An antibody Fv against a DUF4826 family protein

The surface that the binder covered was mostly helical, with adjoining loops and a short stretch of strand. It belonged to a DUF4826 family protein from Alphaproteobacteria, possibly a single domain of it, and mixed leucine, valine and methionine side chains with charged ones.

Target sequence: MDEDEQKFELWCDHQRQGVVDYLGRQRLAHGEVGEWPAWDVYPHAALWAVESLKRPGFVGWWAISGDDVPNDYVTCGPQRHPREALRDIGNRWLAAAVALLDGRQPEGFTLALPDALPQADLAPLLSLRGGMLLSMADDDDMWREEP

Starting heavy and light variable domains: VH: EVQLQQSGPELVKPGASVKMSCKASGYTFTFSSIHWVKQKPGQGLEWIGYIFLGSGYTKYNEKFKGKATLTSDKSSSTAYMELSSLTSEDSAVYYCARYDLANYWGQGTLVTVSA VL: DIVMTQSPATLSVTPGDRVSLSCRASQSVNLFLHWYRQKSHESPRLLIKYAKILESGIPSRFSGSGSGSDFTLSINSVEPEDVGVYYCQNIYKLPFTFGSGTKLEIK

Predicted complex (target, then binder):
Amino acid sequence: MDEDEQKFELWCDHQRQGVVDYLGRQRLAHGEVGEWPAWDVYPHAALWAVESLKRPGFVGWWAISGDDVPNDYVTCGPQRHPREALRDIGNRWLAAAVALLDGRQPEGFTLALPDALPQADLAPLLSLRGGMLLSMADDDDMWREEP
Amino acid sequence: EVQLQQSGPELVKPGASVKMSCKASGYTFTFSSIHWVKQKPGQGLEWIGYIFLGSGYTKYNEKFKGKATLTSDKSSSTAYMELSSLTSEDSAVYYCARYDLANYWGQGTLVTVSA
Amino acid sequence: DIVMTQSPATLSVTPGDRVSLSCRASQSVNLFLHWYRQKSHESPRLLIKYAKILESGIPSRFSGSGSGSDFTLSINSVEPEDVGVYYCQNIYKLPFTFGSGTKLEIK
């Protein structure tokens, strides 16, 4: 009990710091990053609410982190929900993969990898991970649990 | 050089379980996933599911939930698949494959379920 | 699930023939489609990735075309070594379904 909870809390602390550092490198002007993920599949992936400076107390962006995914962020959509954000990020990664496969530069490329990756390998990574995020967003069981 | 080495053939009785392995070697990207594919004799390919070697995260084709269980050992870069409650319908070659950076296939593990 | 439909089921040809194999998806997979050839007693081998890109080491007589939901694998001059079963695979969304295959035979 205590050890599993401690592992999760340590993972969250590490991931949160990674998100803060990533957003800083992206030069995003933002408020607080949530103390805990708004949504996670530990240790695979997590979504973090990022406060707007223009509207304090409101989510301006969603950031993604995790052991199996690169860092990225998107503007908070009209539903203000991590499920919507997961779809937005997934669709963005798939669009970026298409652009790269067509020999074009993806617009607004904000994704950051933990390791250096040849550009030729980026489209495969985005294709698989984007499809994975969409599948998680479409999995009703993942977003609604029995009492 | 990336290689996927699968465990040898299995002859098993109906109702039993079998566990097979897929060892990845060579230069690998830390986000590596291993996919599993079934092929019954003389038939086509069915995607079973995948596992991330590092995190152990899995996703299954709904058809194989309850039949297949995917696990991994990150220290040895090995993925495992266990098939439970075996029937003659489970007699097949089972491939592991990695295609998120480069598409590599293991040699396959033949499973024969015979009374 | 995205259903991948391949036609014809079997194609019997003479060496030197130009052939085309069809794959249709039940919904758009954009460019996220792979083509494989499987020879007898071998693992599948990737031929064409992302609908149109020839995999390293694959002869230039192979090519892929299409996007969205209609895809074609072409062999501009069939050789005896091309005998096998050809599969397309959706790599857009889970489950990553395969087509039923097209068996290529030499007359």
């Amino acid at each position: 009990m205590d050890e599993d909870e401690q592992k999760f809390e340590l993972w969250c602390d590490h991931q949160r710091q990674g998100v803060v550092d990533y957003l800083g490198r992206q030069r995003l002007a933002h408020g607080e990053v949530g103390e805990w993920p708004a949504w996670d599949v530990y240790p695979h992936a997590a979504l973090w609410a990022v406060e707007s400076l223009k509207r304090p107390g409101f989510v301006g962006w969603w950031a993604i982190s995790g052991d199996d995914v690169p860092n990225d962020y998107v503007t908070c959509g009209p539903q203000r929900h991590p499920r919507e954000a997961l779809r937005d990020i997934g669709n963005r990664w798939l669009a970026a993969a298409v652009a790269l496969l067509d020999g074009r530069q993806p617009e607004g490329f904000t994704l950051a990898l933990p390791d250096a990756l040849p550009q030729a390998d980026l489209a495969p990574l985005l294709s698989l991970r984007g499809g994975m995020l969409l599948s998680m967003a479409d999995d009703d069981d993942m977003w609604r649990e029995e009492p | 050089e990336v290689q996927l080495q699968q465990s040898g053939p299995e002859l098993v009785k109906p109702g039993a379980s079998v566990k097979m392995s897929c060892k990845a070697s060579g230069y690998t990207f830390t986000f590596s996933s291993i996919h599993w594919v079934k092929q019954k004799p003389g038939q086509g390919l069915e995607w079973i599911g995948y596992i991330f070697l590092g995190s152990g995260y899995t996703k299954y084709n709904e058809k194989f939930k309850g039949k297949a269980t995917l696990t991994s050992d990150k220290s040895s870069s090995t993925a495992y698949m266990e098939l439970s409650s075996l029937t003659s319908e489970d007699s097949a070659v089972y491939y592991c494959a990695r295609y998120d950076l480069a598409n590599y296939w293991g040699q396959g593990t033949l499973v024969t379920v015979s009374a | 699930d995205i259903v991948m439909t391949q036609s014809p089921a079997t194609l019997s040809v003479t060496p030197g023939d130009r052939v085309s194999l069809s794959c249709r998806a039940s919904q758009s997979v954009n460019l996220f489609l792979h083509w494989y050839r499987q020879k007898s007693h071998e693992s599948p081998r990737l031929l064409i990735k992302y609908a149109k890109i020839l995999e390293s080491g694959i002869p230039s007589r192979f090519s892929g075309s299409g996007s969205g939901s209609d895809f074609t694998l072409s062999i501009n001059s069939v050789e005896p070594e091309d005998v096998g079963v050809y599969y397309c695979q959706n790599i857009y969304k889970l489950p990553f379904t395969f087509g039923s295959g097209t068996k290529l035979e030499i007359k």

All structures and binding changes here were computed, not measured. Residues are numbered sequentially along each chain, without an antibody numbering scheme, and binder residues are marked heavy or light.

Applied to the starting design, heavy Y50K, heavy K59R and light F96L were predicted to disfavor binding strongly. Heavy Y50 had rested on target M132, heavy K59 had paired with target D139, and light F96 had lain against target L128. The variant could not be placed reliably. Trading aromatic rings for a charge and a smaller side chain may have suited this hydrophobic patch poorly.

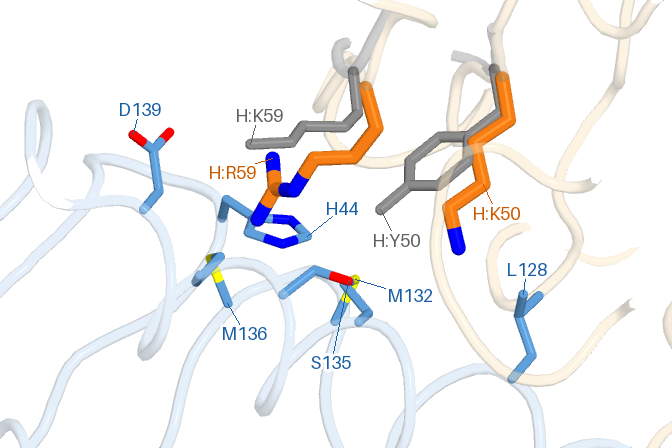
Heavy Y50K and K59R, overlaid on the earlier pose near target M132 and D139, with old side chains gray, new ones orange and target residues blue. Throughout, dashed lines are the polar contacts of just the one model drawn; the text goes by what most predictions agree on, which may be fewer bonds.

The next step was heavy F29L: predicted binding held steady. The phenylalanine in CDR-H1 had touched target L117 and L125, whereas leucine made no lasting contact. Those contacts apparently contributed little, and the starting design remained the best so far.

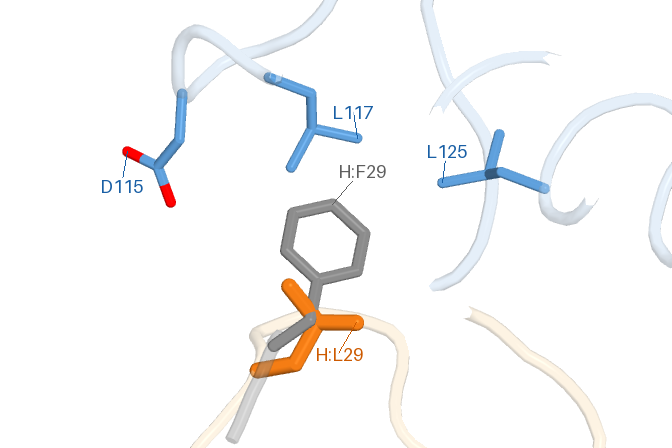
Heavy F29L beside target D115, L117 and L125.

With heavy F29Y, T30Y and S55Y, interaction with the target was predicted to be much weaker. Besides the ring at heavy 29, these mutations changed two small hydrogen-bonding residues: heavy T30 had bonded to target D115, and heavy S55 to target D68 while touching P43. No dependable complex emerged, perhaps because tyrosines were too bulky for those sites.

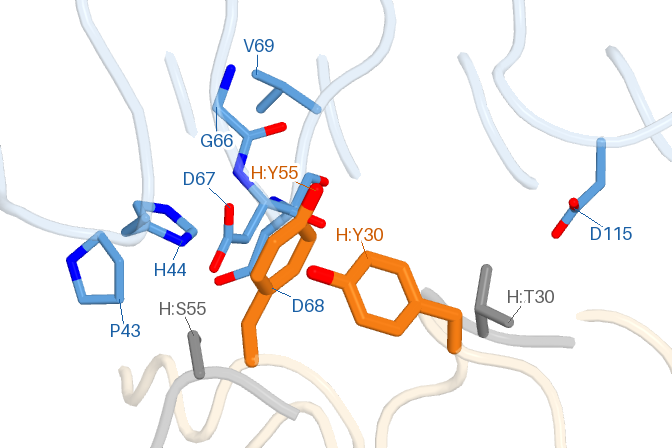
Heavy S55Y and T30Y, overlaid on the earlier pose near target P43, D68 and D115.

On its own, heavy F52L was predicted to disfavor binding. The CDR-H2 phenylalanine had lain against target H44, D68, R129 and M132, and leucine retained only D68 and R129. Nearby, heavy Y57 exchanged target V41 for M136. A broad, flat ring seemed to span this site better than a branched side chain.

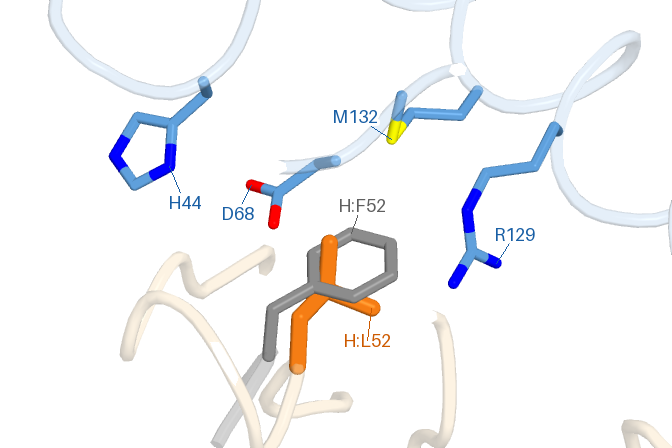
Heavy F52L among target H44, D68, R129 and M132.

Heavy F52H and S55Q came next: predicted binding deteriorated sharply. The binding geometry became uncertain, so no new contacts could be read. Histidine offered a smaller, more polar ring, and glutamine may have been too long to reproduce the serine's hydrogen bond to target D68. Either could have been responsible.

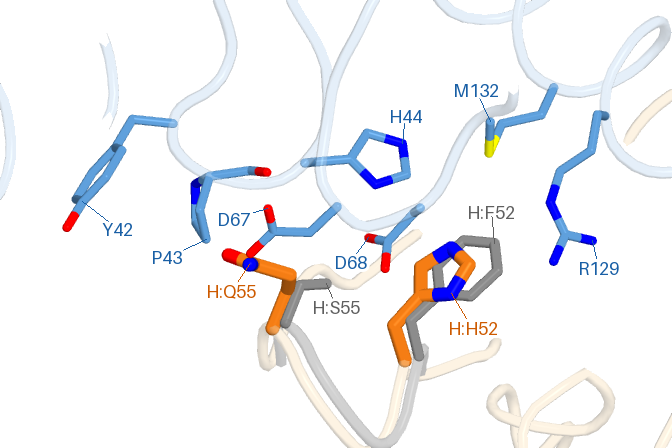
Heavy F52H and S55Q, overlaid on the earlier pose near target H44, D68, R129 and M132.

With heavy S33V, heavy L101N and light Y92H, the modelled interaction was essentially unaffected. Valine settled against target L128, which serine had only grazed. Asparagine gave up the leucine's contact with target D121, histidine only brushed target L94 and G131 where tyrosine had pressed on L94, and heavy D100 lost its salt bridge to target R129. The added hydrophobic contact may have offset these losses, but the mutations were not kept.

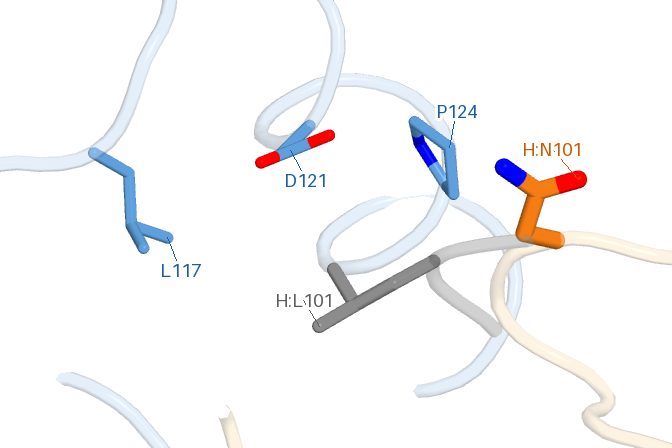
Heavy L101N near target L117, D121 and P124.

Applied together, heavy Y57Q, heavy D100L and light F32T were predicted to disfavor binding severely. Heavy Y57 had covered target V41 and H44, heavy D100 had paired with target R129, and light F32 had spread over target L94, A97, V98 and S127. The variant had no reliable placement. Removing two rings and a complementary charge plausibly weakened several regions at once.

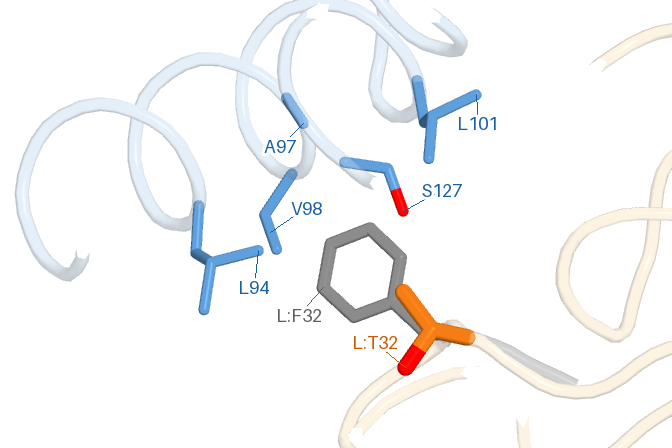
Light F32T, overlaid on the earlier pose near target L94, A97, V98 and S127.

Then came light V29I: predicted binding improved. Neither side chain at this CDR-L1 position made steady contact with the target. Elsewhere, however, light L31 now reached target V98, light Y50 met target S127, and light K52 formed a salt bridge with target D102. The extra methylene may have adjusted the loop from behind. This variant became the best design so far.

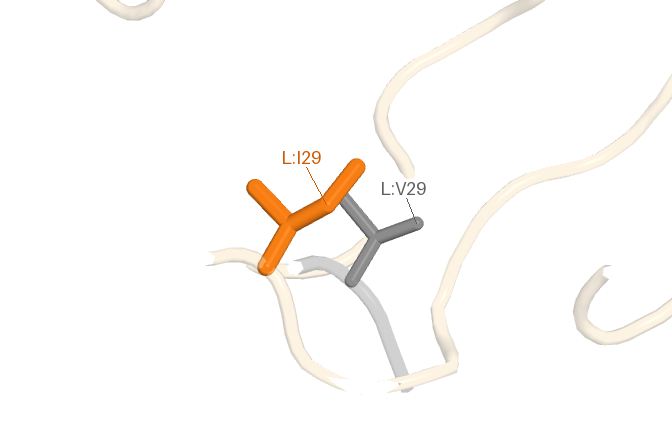
Light V29I, with no target residue close enough to be drawn.

With heavy F29S, light I29V and light N30D, the predicted interaction was weaker than in the best design so far. Serine lost the contact with target L117, while neither light position engaged the target before or after. Heavy F31 also left target P70, and light L94 stopped packing against target S135. Undoing the helpful isoleucine was a likely contributor, although this step did not isolate it.

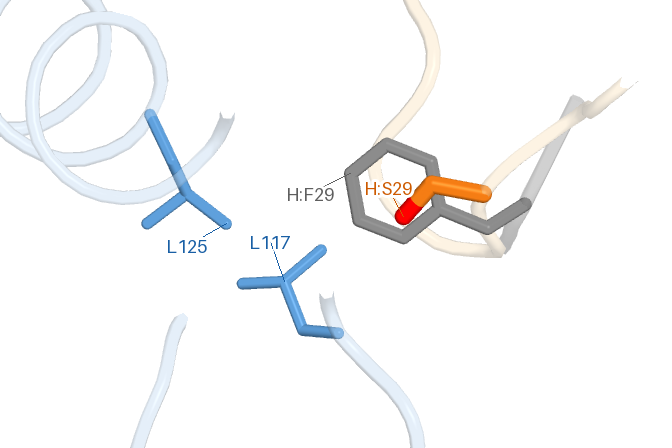
Heavy F29S near target L117 and L125.

Applied to the best design so far, light I53V and Y92D were predicted to disfavor binding strongly. The shorter valine scarcely reached target L101. Aspartate lost the tyrosine's packing on target L94 and L134 and only skimmed G131. Contacts from heavy Y50 to target M132, heavy K59 to target D139 and light L31 to target V98 also disappeared. Since histidine at light 92 had been tolerated in another combination, a negative charge beside the target's leucines was a plausible culprit, possibly compounded by the valine.

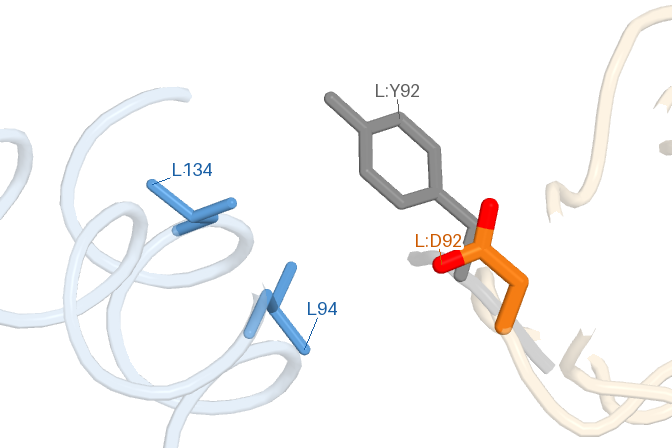
Light Y92D beside target L94 and L134.

Heavy F31N, light Y92F and light L94F followed: predicted binding stayed about level. Heavy F31 had nestled among target D67 to P70, L113, P114 and L125, but asparagine kept only the backbone hydrogen bond to target R129. Light F92 retained target L94 without L134. Light F94 lost a backbone hydrogen bond to target S135 but covered L128, M132 and S135. Heavy F29, heavy Y50 and light L31 also shed contacts. The new ring at light 94 may have compensated, though the contacts did not fully explain so little change. The variant was set aside.

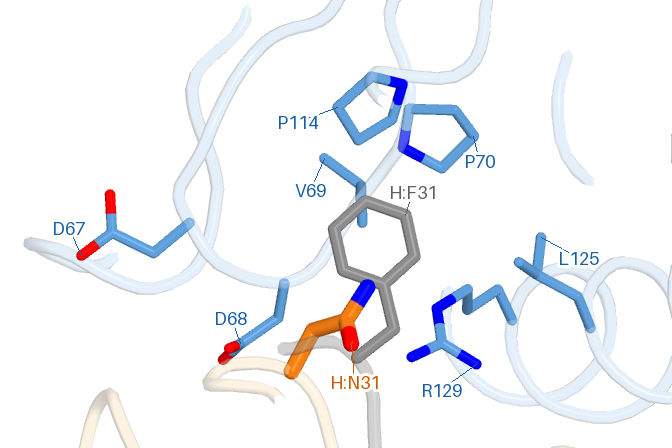
Heavy F31N among target D67, D68, V69, P70, P114, L125 and R129.

With heavy T30K and F52L, interaction with the target was predicted to weaken. Lysine lay against target D67, where threonine had only grazed D68. Leucine kept just target D68 from the ring's former partners, and heavy D100 lost its salt bridge to target R129. New contacts from heavy S55 to target H44 and heavy Y57 to target M136 apparently did not make up for this, consistent with the earlier result for heavy F52L alone.

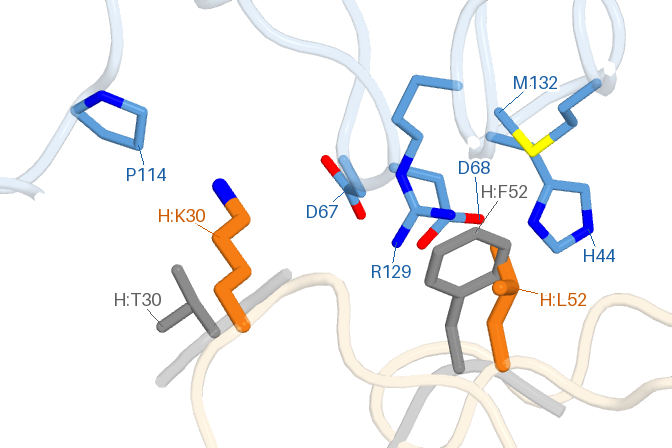
Heavy T30K and F52L near target H44, D67, D68, R129 and M132.

Applied to the best design so far, heavy S33T, heavy T58A and light L31I were predicted to favor binding. Threonine brushed target M132 as well as L128, heavy 58 stayed out of contact, and isoleucine maintained the leucine's packing on target V98. Heavy F31 lost target L125. These small shifts did not explain the gain or single out a mutation. All three were carried forward.

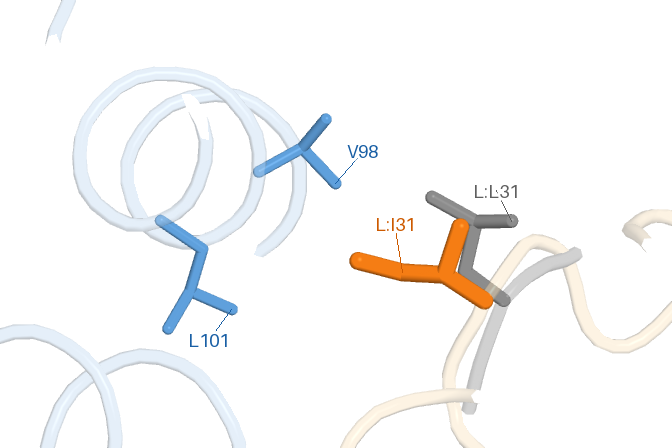
Light L31I beside target V98 and L101.

The following step was heavy K59W and Y99F: predicted binding improved over the best design so far. Tryptophan gave up the salt bridge to target D139 without finding a steady partner. The CDR-H3 phenylalanine lightly touched target L128, where tyrosine had made no stable contact, and light L94 gained target M132. Removing a hydroxyl near hydrophobic surface may have helped, but the two effects were not separated. Both mutations were retained.

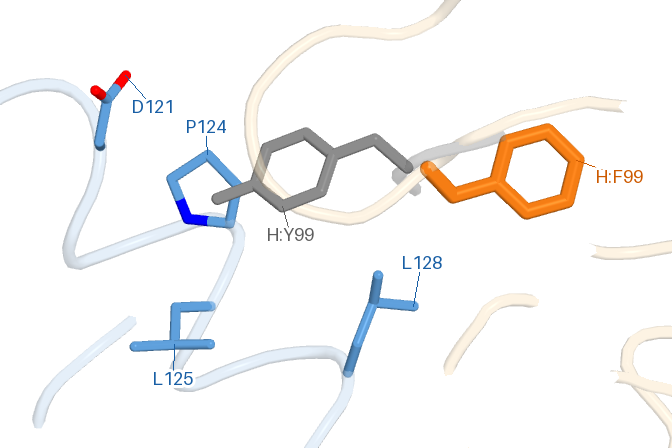
Heavy Y99F near target D121, P124, L125 and L128.

With light L94S, the predicted interaction was about the same. Serine lost the leucine's packing on target M132 and S135, but preserved the backbone hydrogen bond to S135 and added another through its side chain. Heavy W59 gained target S135 and light K93 gained target G131, while heavy L101 left target L117. Polar contact seemed able to stand in for packing here, and the leucine stayed.

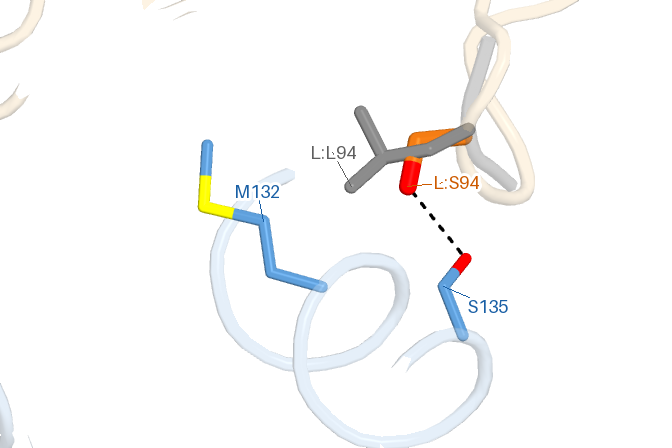
Light L94S beside target M132 and S135.

Applied together, heavy T33S, W59K and A102Q were predicted to be roughly neutral for binding. Serine grazed target L128 and M132 in addition to R129, lysine restored the salt bridge to target D139, and heavy 102 remained without a steady partner. Heavy T30 lost target P114 and light L94 lost target M132. The result suggested that neither heavy T33 nor W59 was indispensable, and the best design so far stood.

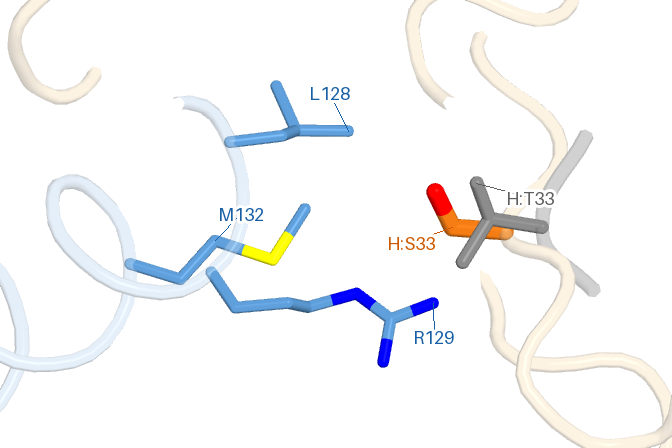
Heavy T33S near target L128, R129 and M132.

Heavy S55F, heavy D100N and light I53L were then combined: predicted binding fell far below the best design so far. The original residues had supplied, respectively, a hydrogen bond to target D68, a salt bridge to target R129 and packing on target L101. No trustworthy arrangement was found. Crowding at heavy 55 or the lost charge at heavy 100 could have contributed.

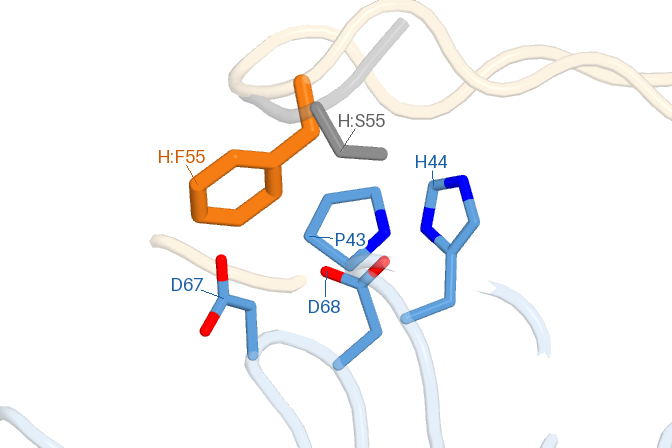
Heavy S55F, overlaid on the earlier pose near target P43, H44, D67 and D68.

The best design overall carried heavy S33T, T58A, K59W and Y99F with light V29I and L31I. Its interface was modelled with confidence, and its predicted binding was far better than at the start.

Final sequences: VH: EVQLQQSGPELVKPGASVKMSCKASGYTFTFSTIHWVKQKPGQGLEWIGYIFLGSGYAWYNEKFKGKATLTSDKSSSTAYMELSSLTSEDSAVYYCARFDLANYWGQGTLVTVSA VL: DIVMTQSPATLSVTPGDRVSLSCRASQSINIFLHWYRQKSHESPRLLIKYAKILESGIPSRFSGSGSGSDFTLSINSVEPEDVGVYYCQNIYKLPFTFGSGTKLEIK

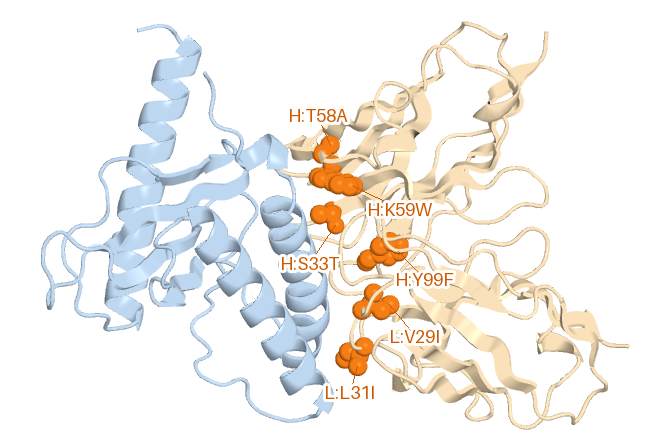
The final complex, with the target pale blue, the binder pale orange and side chains that differ from the start as orange spheres.

For this target, the predictions favored a largely aromatic contact surface supported by small changes behind it. The clearest preferences, each tested alone, were phenylalanine over leucine at heavy 52, against target H44, D68, R129 and M132, and isoleucine over valine at light 29. The best design also kept rings at heavy 50 on target M132, heavy 57 on target V41 and H44, light 32 on target L94 and V98, and light 96 on target L128, with isoleucines at light 31 and 53 against target V98 and L101. Replacing those rings fared badly, though only ever in combinations.

Among polar contacts, the predictions favored keeping a small hydrogen-bonding residue at heavy 55 for target D68 and an aspartate at heavy 100 for target R129, while the salt bridge to target D139 appeared optional. Heavy 29 and light 94 tolerated some substitution, as did heavy 31 in combination, despite its broad contact. The changes to avoid, on mostly combined evidence, were larger side chains at heavy 55, a negative charge at light 92, and the removal of several aromatic contacts at once.